Client: The target is the cell wall synthesis protein Wag31 from Microbacteriaceae, possibly just one domain of it.

Target sequence: MTFPRARKGRPGYDIDEVEDFLEDARRAYTADPSGAGGIDADSIRTTAFSMRKGGYSTTHVDAALERLEDAFAARERERRIAEQGDEAWYAEARATAQAILDRSVRPAGKRFARVSVFTLGYSVRDVDAFADRIAGYFQSGTALTPEDVRTVAFRPQRGGYRESQVDYLLDTVTRVMLAVR

Starting minibinder: MAVLSLSEFRYKYGNFEPYQLMRKIVYRKDILKEFPNDPEIRKDAKERIAVLIELLSKKDPNAKEKVKKI

The predicted pose of the binder on its target:
Amino acid sequence: MTFPRARKGRPGYDIDEVEDFLEDARRAYTADPSGAGGIDADSIRTTAFSMRKGGYSTTHVDAALERLEDAFAARERERRIAEQGDEAWYAEARATAQAILDRSVRPAGKRFARVSVFTLGYSVRDVDAFADRIAGYFQSGTALTPEDVRTVAFRPQRGGYRESQVDYLLDTVTRVMLAVR
Amino acid sequence: MAVLSLSEFRYKYGNFEPYQLMRKIVYRKDILKEFPNDPEIRKDAKERIAVLIELLSKKDPNAKEKVKKI
């Protein structure tokens, strides 16, 4: 598998490191469906490469890693269903989704703890608007992707929502979305 | 919540994923944009951005370039 090179004068990912990792991941995906080979969605998500002049485009490689991560997550779901049964797997995912929904449908301004007015938190308006999108996804299947959740940004606000609570919910949403794909 | 020292901040986020670290950087860059005349807020945000870039660089050698794009 090859990728476009970084633009002239800009560094890209080390070609050998990218190719070695993707070959290892491909081999692990095809040869070890159990996941015991040490490569899983989490390891793909945490993989980093050295930067080199003339290396692969980071944008294209990052997109491929996201697709690879999604493939491993789907395999993990299938394997856990085979080991634990469909009902147990979906019950756990459903319970997690319900917890996310319960938080997301709380009254505006009351979805997370507020920091003091002397401290900056996330904009309440921005978070509430995104929480409404999350609720729509889980209630009605309204469009929302893991990328939307990973890249959402909120403005700073004195007395806003506690950063750690909001971040935890967003990360939980991402995990559930990938678990039921 | 209690204000974390830079050392506590580095420890807490040391194993966070690149996208999580990037979200925290984006937020603090927005703090710099929204508070151009508050030296204490700006100093704190700049210090924590530096820590976050350090952590991100351990996981993504292209960290500085990615941060410049946002």
């Amino acid at each position: 598998m090859t990728f476009p090179r970084a633009r002239k004068g800009r560094p890209g990912y080390d070609i050998d490191e990218v190719e070695d990792f993707l070959e290892d991941a491909r081999r692990a995906y095809t040869a070890d469906p159990s996941g015991a080979g040490g490569i899983d969605a989490d390891s793909i998500r945490t993989t980093a490469f050295s930067m080199r002049k003339g290396g692969y485009s980071t944008t294209h490689v990052d997109a491929a890693l996201e697709r690879l991560e999604d493939a491993f997550a789907a395999r993990e779901r299938e394997r856990r269903i085979a080991e634990q049964g469909d009902e147990a797997w979906y019950a756990e995912a459903r319970a997690t989704a319900q917890a996310i929904l319960d938080r997301s449908v709380r009254p505006a301004g009351k979805r997370f703890a507020r920091v003091s007015v002397f401290t900056l938190g996330y904009s309440v308006r921005d978070v509430d608007a995104f929480a409404d999108r999350i609720a729509g996804y889980f209630q009605s299947g309204t469009a929302l992707t893991p990328e939307d959740v990973r890249t959402v940004a909120f403005r700073p606000q004195r007395g806003g929502y506690r950063e750690s609570q909001v971040d935890y919910l967003l990360d939980t949403v991402t995990r559930v979305m990938l678990a039921v794909r | 919540m209690a204000v974390l020292s830079l050392s506590e901040f580095r420890y807490k986020y040391g194993n966070f994923e690149p996208y999580q670290l990037m979200r925290k950087i984006v937020y603090r860059k927005d703090i710099l944009k929204e508070f151009p005349n508050d030296p204490e807020i700006r100093k704190d945000a700049k210090e924590r951005i530096a820590v976050l870039i350090e952590l991100l660089s351990k996981k993504d050698p292209n960290a500085k370039e990615k941060v410049k794009k946002i």

Consultant: Every structure and binding effect described here is computed rather than measured.

Client: What do the binder mutations E17->K and F35->Y do?

Consultant: They are predicted to impair binding, so the parent sequence stays. The pose shifts, and loop residue 17, formerly grazing target T46, forms a salt bridge with target D42 but sits near the like charge of R45. Binder Y35 keeps the phenylalanine's packing on target L120 but loses P156.

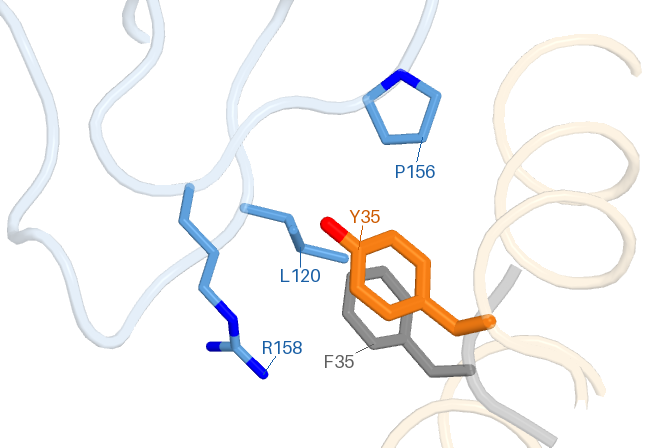
F35->Y near target L120, P156 and R158, with the old side chain gray, the new one orange and target residues blue. Each close-up shows one of several predicted models, with close polar atoms joined by dashes; the discussion ignores those that don't recur across predictions.

Client: How about E34->I, in helix 2?

Consultant: The variant is far less likely to bind, by the model, and is dropped. E34 packs against target P156, whereas the isoleucine version has no reliable pose. Branching near the backbone may fit poorly, though that contact alone doesn't explain so large an effect.

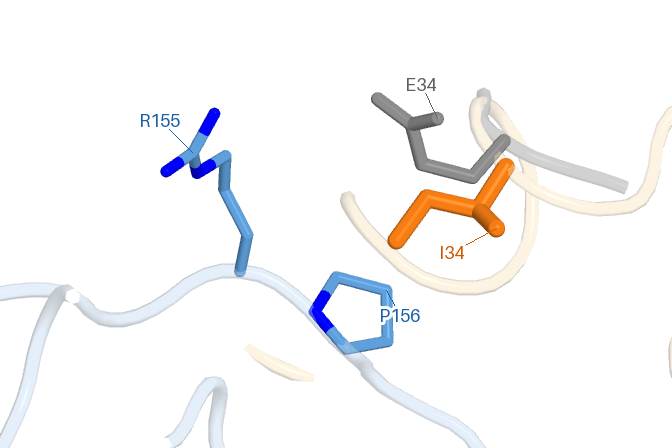
E34->I overlaid on the earlier pose, by target R155 and P156.

Client: And E17->K, K24->S and K59->R together?

Consultant: They are predicted to be severely damaging, with no dependable placement, and are discarded. Binder E17 and K59 only brush target T46 and A48, but K24 in helix 2 forms salt bridges with target E163 and D167. Serine cannot replace those, a plausible cause that this round doesn't isolate.

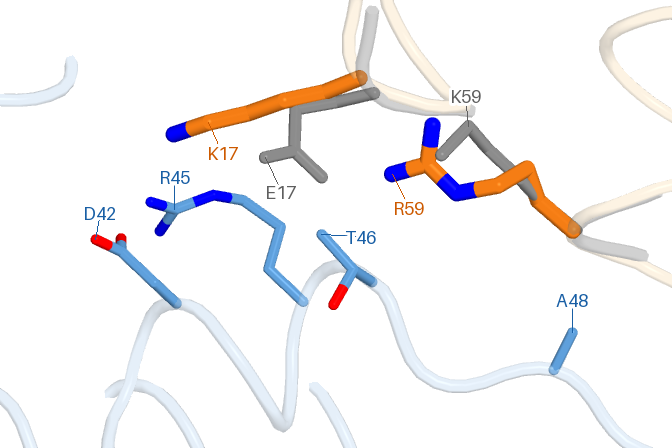
E17->K and K59->R overlaid on the earlier pose, near target D42, R45, T46 and A48.

Client: What about Q20->E with K24->E?

Consultant: This is expected to be a much weaker binder, so the parent sequence stands. Binder Q20 packs on and hydrogen-bonds to target D171, while K24 pairs with E163 and D167. Glutamates would face those acids, and repulsion may be why no clear pose emerges.

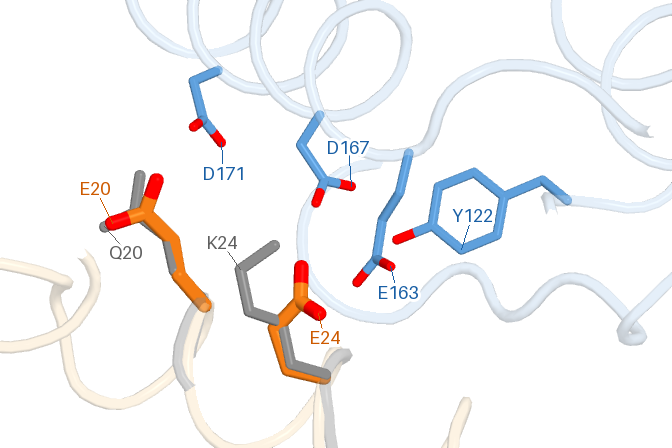
Q20->E and K24->E overlaid on the earlier pose, facing target E163, D167 and D171.

Client: What happens with M1->E and A2->D at the N-terminus?

Consultant: The pair is predicted to improve binding and enters the parent sequence. Before, binder M1 skims target R162 and A2 has no stable contact. In a shifted pose, D2 packs on target T119 and forms a salt bridge with R162, while E1 rests against E163 despite their like charges. The new anchoring may help, but neither mutation is tested alone.

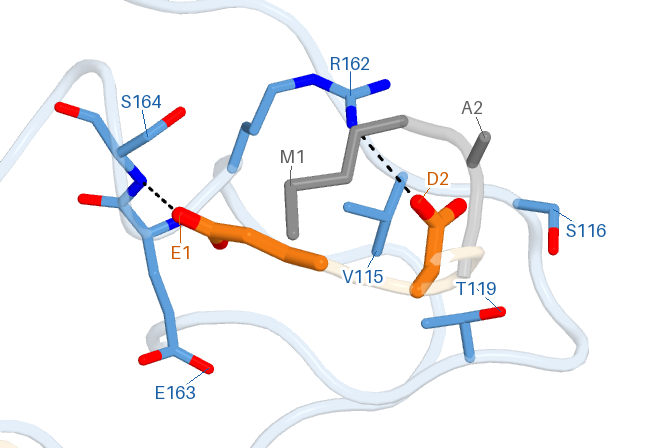
M1->E and A2->D near target T119, R162 and E163, with the old binder overlaid on the new pose.

Client: What about K33->R, K46->E and I70->V?

Consultant: They are predicted to be advantageous, and all are carried forward. These positions, in helix 2, helix 3 and the tail, make no lasting target contact before or after, so the contacts don't explain the gain.

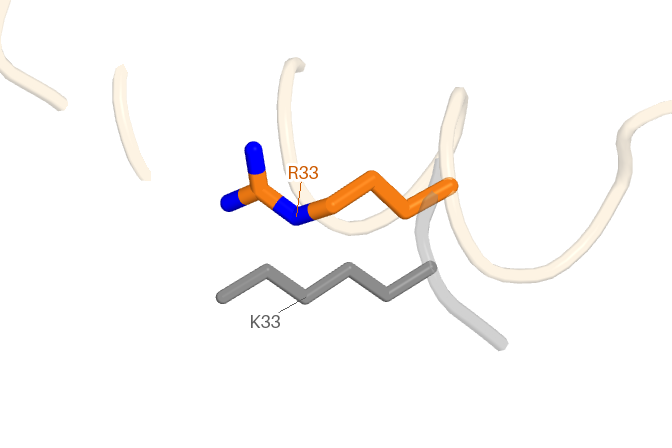
K33->R, with no target residue close enough to draw.

Client: And K24->I alone?

Consultant: It is predicted to impair binding severely and is rejected. Isoleucine cannot form the lysine's salt bridges to target E163 and D167, and no credible pose remains. Together with the serine and glutamate variants, this suggests the position needs a positive charge.

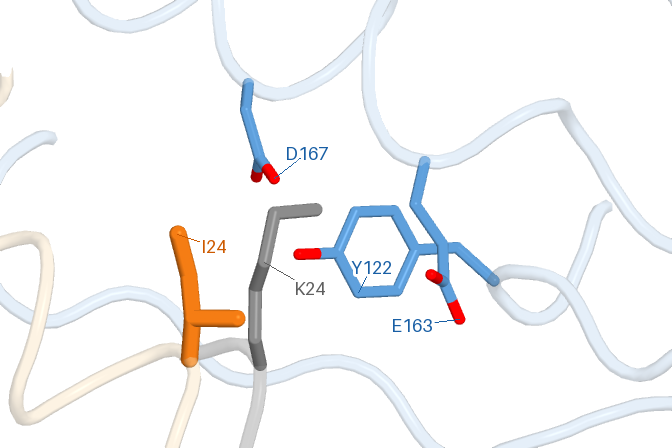
K24->I beside target Y122, E163 and D167.

Client: How do E1->M and Y27->R fare?

Consultant: By the model, this design is much less likely to bind, and it is set aside without a trustworthy pose. Binder E1 hardly reaches target R162 in this parent sequence. Y27, in helix 2, packs on target G121, Y122, P156 and E163 and hydrogen-bonds to the G121 backbone. Flexible, charged arginine probably replaces that ring poorly.

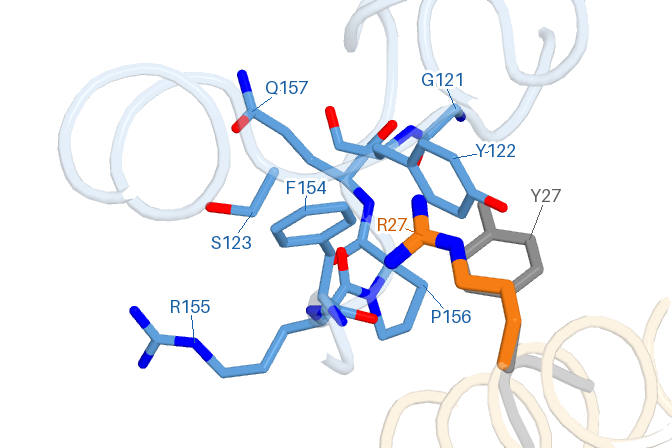
Y27->R overlaid on the earlier pose, among target G121, Y122 and P156.

Client: What of D2->P with I31->L?

Consultant: A far weaker binder is expected, with no settled placement, so neither is kept. Binder D2 only lightly touches target T119 and R162 here, while I31 in helix 2 packs on L120 and P156. Proline restricts the backbone and leucine changes the branching, and either could disturb the fit.

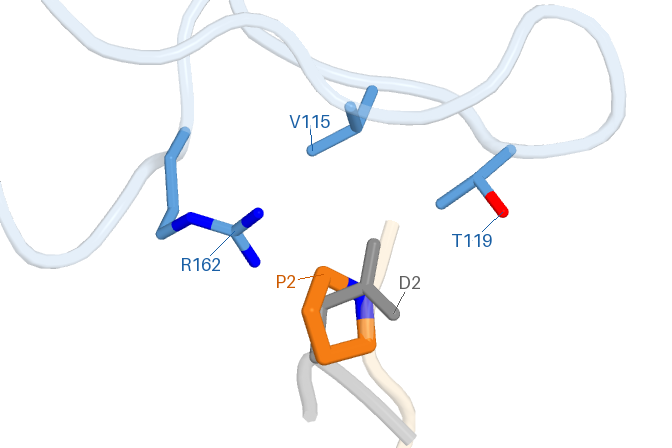
D2->P overlaid on the earlier pose, near target V115, T119 and R162.

Client: And the loop mutations E17->Q and P61->Q?

Consultant: They are predicted to be damaging, leaving the parent sequence unchanged. As the pose moves, binder residue 17 trades a salt bridge with target R45 for packing alone. Residue 61, formerly grazing target F49 and M51, packs on R7 and hydrogen-bonds with R7 and R10 through backbone atoms. Binder Y27, D30 and K58 gain packing on target R155, P156 and M51 respectively, but binder R23 leaves L170. Added contacts need not mean a better predicted fit.

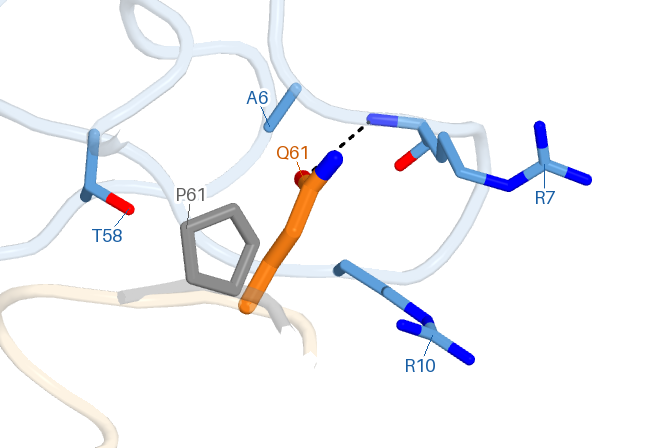
P61->Q near target R7 and R10, with the old binder overlaid on the new pose.

Client: What does Y27->F do?

Consultant: It is predicted to improve binding and joins the parent sequence. The ring still packs on target G121, Y122, P156 and E163, losing only the hydrogen bond to the G121 backbone. Perhaps that bond doesn't repay the cost of taking the hydroxyl out of water.

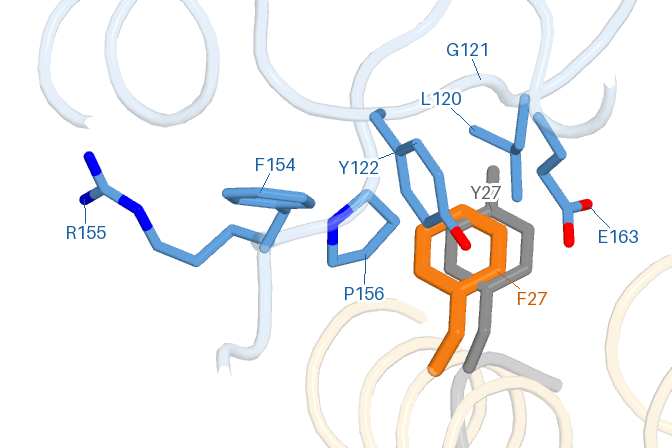
Y27->F against target G121, Y122, P156 and E163.

Client: How about F27->R with R28->V?

Consultant: The pair is predicted to be highly damaging and is dropped. It removes both the ring packed against target Y122 and P156 and binder R28's salt bridge to target E163. Either loss could account for the lack of a reliable pose.

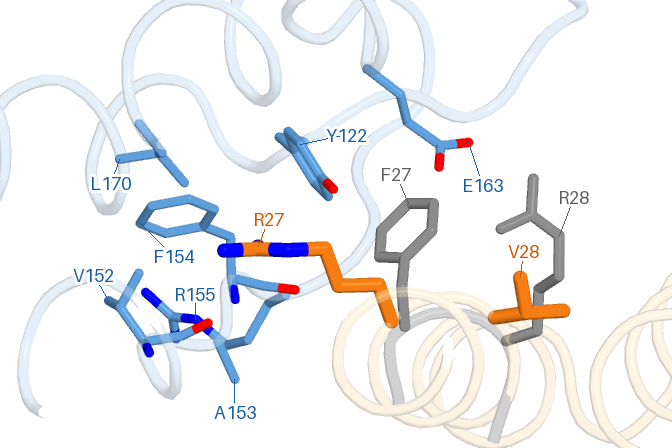
F27->R and R28->V overlaid on the earlier pose, near target Y122, R155 and E163.

Client: And F27->G with R28->Y?

Consultant: This too is expected to be a much weaker binder, without a convincing pose, and is not kept. Glycine offers no side chain for packing and tends to loosen helices, while tyrosine has no charge for target E163. A neighboring ring apparently cannot stand in for binder F27.

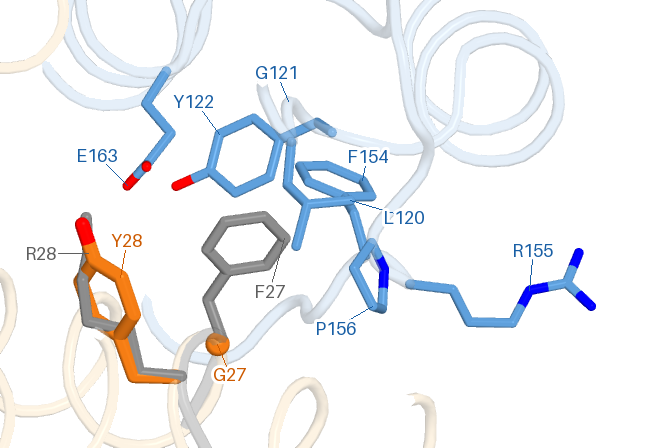
F27->G and R28->Y overlaid on the earlier pose, near target Y122, P156 and E163.

Client: What about E1->Y, K12->Y and N62->I?

Consultant: The variant is less likely to bind, by the model, so the parent sequence holds. Binder E1 packs on target S164, K12 in helix 1 brushes it, and loop residue N62 skims target T59. The pose shifts and none of the replacements holds a contact, so their greater hydrophobicity seems to buy nothing.

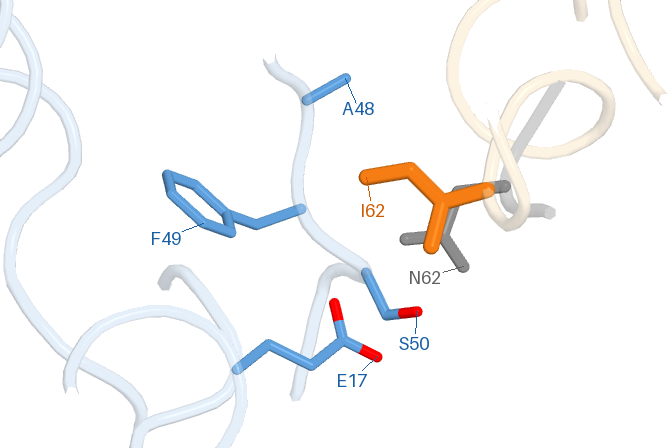
N62->I near target A48, F49 and S50, with the old binder overlaid on the new pose.

Client: And E1->L, Y19->K and D30->V?

Consultant: They are predicted to be tolerated, with no real gain, and are not adopted. In a shifted pose, binder residue 1 swaps packing on target S164 for a backbone hydrogen bond to T119. Y19 in helix 2 packs on target R150 and hydrogen-bonds to D171, whereas K19 pairs with E69 near the like charge of R150. Binder residue 30 stays marginal, by target F154 and P156. Binder D2 loses its bridge to target R162, and Q20 its packing on D171. Gains and losses may cancel.

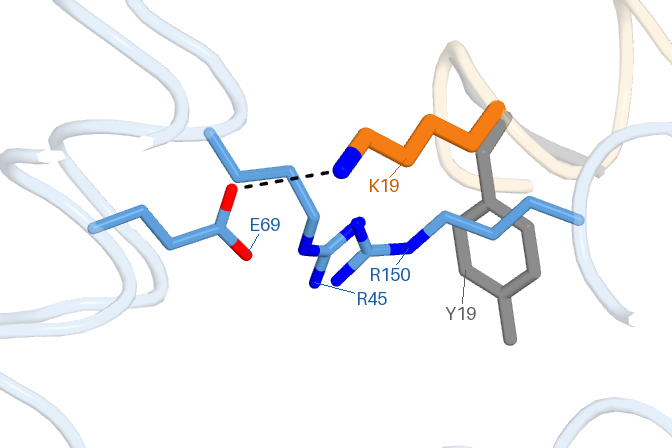
Y19->K near target R45, E69 and R150, with the old binder overlaid on the new pose.

Client: What happens with D2->P and F27->Y?

Consultant: They are predicted to impair binding greatly and are discarded. Proline gives up the aspartate's packing on target T119 and salt bridge to R162. Binder Y27 keeps the ring's packing and regains the hydrogen bond to target G121. Tyrosine already trails phenylalanine here, but the size of the drop suggests proline contributes too.

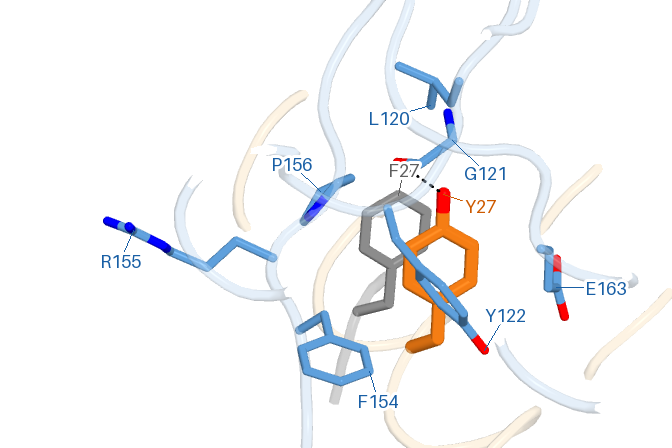
F27->Y beside target G121, Y122, P156 and E163.

Client: And E1->L with F35->Y?

Consultant: Predicted binding is about unchanged, so the parent sequence stays. Binder L1 again exchanges target S164 for a backbone hydrogen bond to T119, and Y35 keeps target L120 but loses P156. Binder D2 leaves target R162 and approaches the like charge of E163, so that salt bridge seems replaceable.

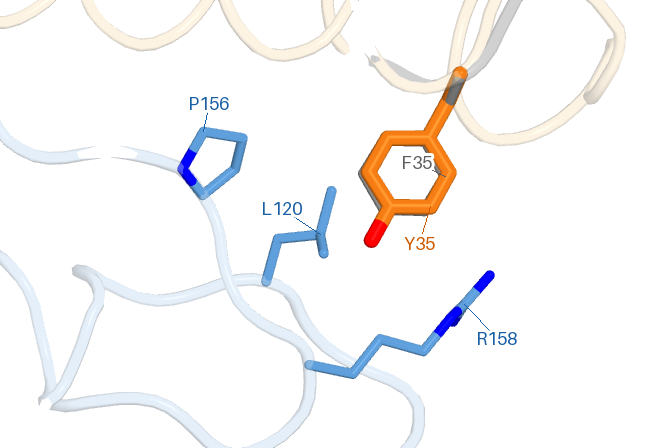
F35->Y near target L120, P156 and R158, with the old binder overlaid on the new pose.

Client: Which design comes out best?

Consultant: The one carrying M1->E, A2->D, Y27->F, K33->R, K46->E and I70->V. It is expected to be a far stronger binder than the start, and its interface is modelled with confidence.

Final sequence: EDVLSLSEFRYKYGNFEPYQLMRKIVFRKDILREFPNDPEIRKDAEERIAVLIELLSKKDPNAKEKVKKV

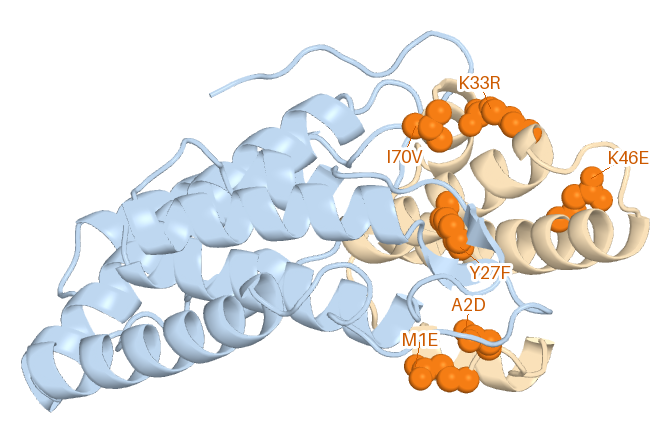
The final complex, with the target pale blue, the binder pale orange and the changed side chains as orange spheres.

Client: What does this target want from a binder?

Consultant: The predictions favor a helix with a basic stretch and a hydrophobic one. Binder R23, K24 and R28 meet the target acids E163, D167 and D171, with K24 best supported by a single mutation. Y19 and Q20 add hydrogen bonds to target D171, though position 19 appears adaptable.

Position 27 favors an aromatic ring, phenylalanine over tyrosine, against target G121, Y122 and P156. Binder I31, F35 and I41 cover target L120, E34 rests on P156, and D38 pairs with R158. An acidic N-terminus near target T119 and R162 is favored, although its salt bridge is not indispensable.

The predictions argue against losing the positive charge at 24 and against isoleucine at 34. From combined mutations only, they also disfavor acids facing the target's acidic patch, arginine or glycine at 27, replacing R28, and proline at 2.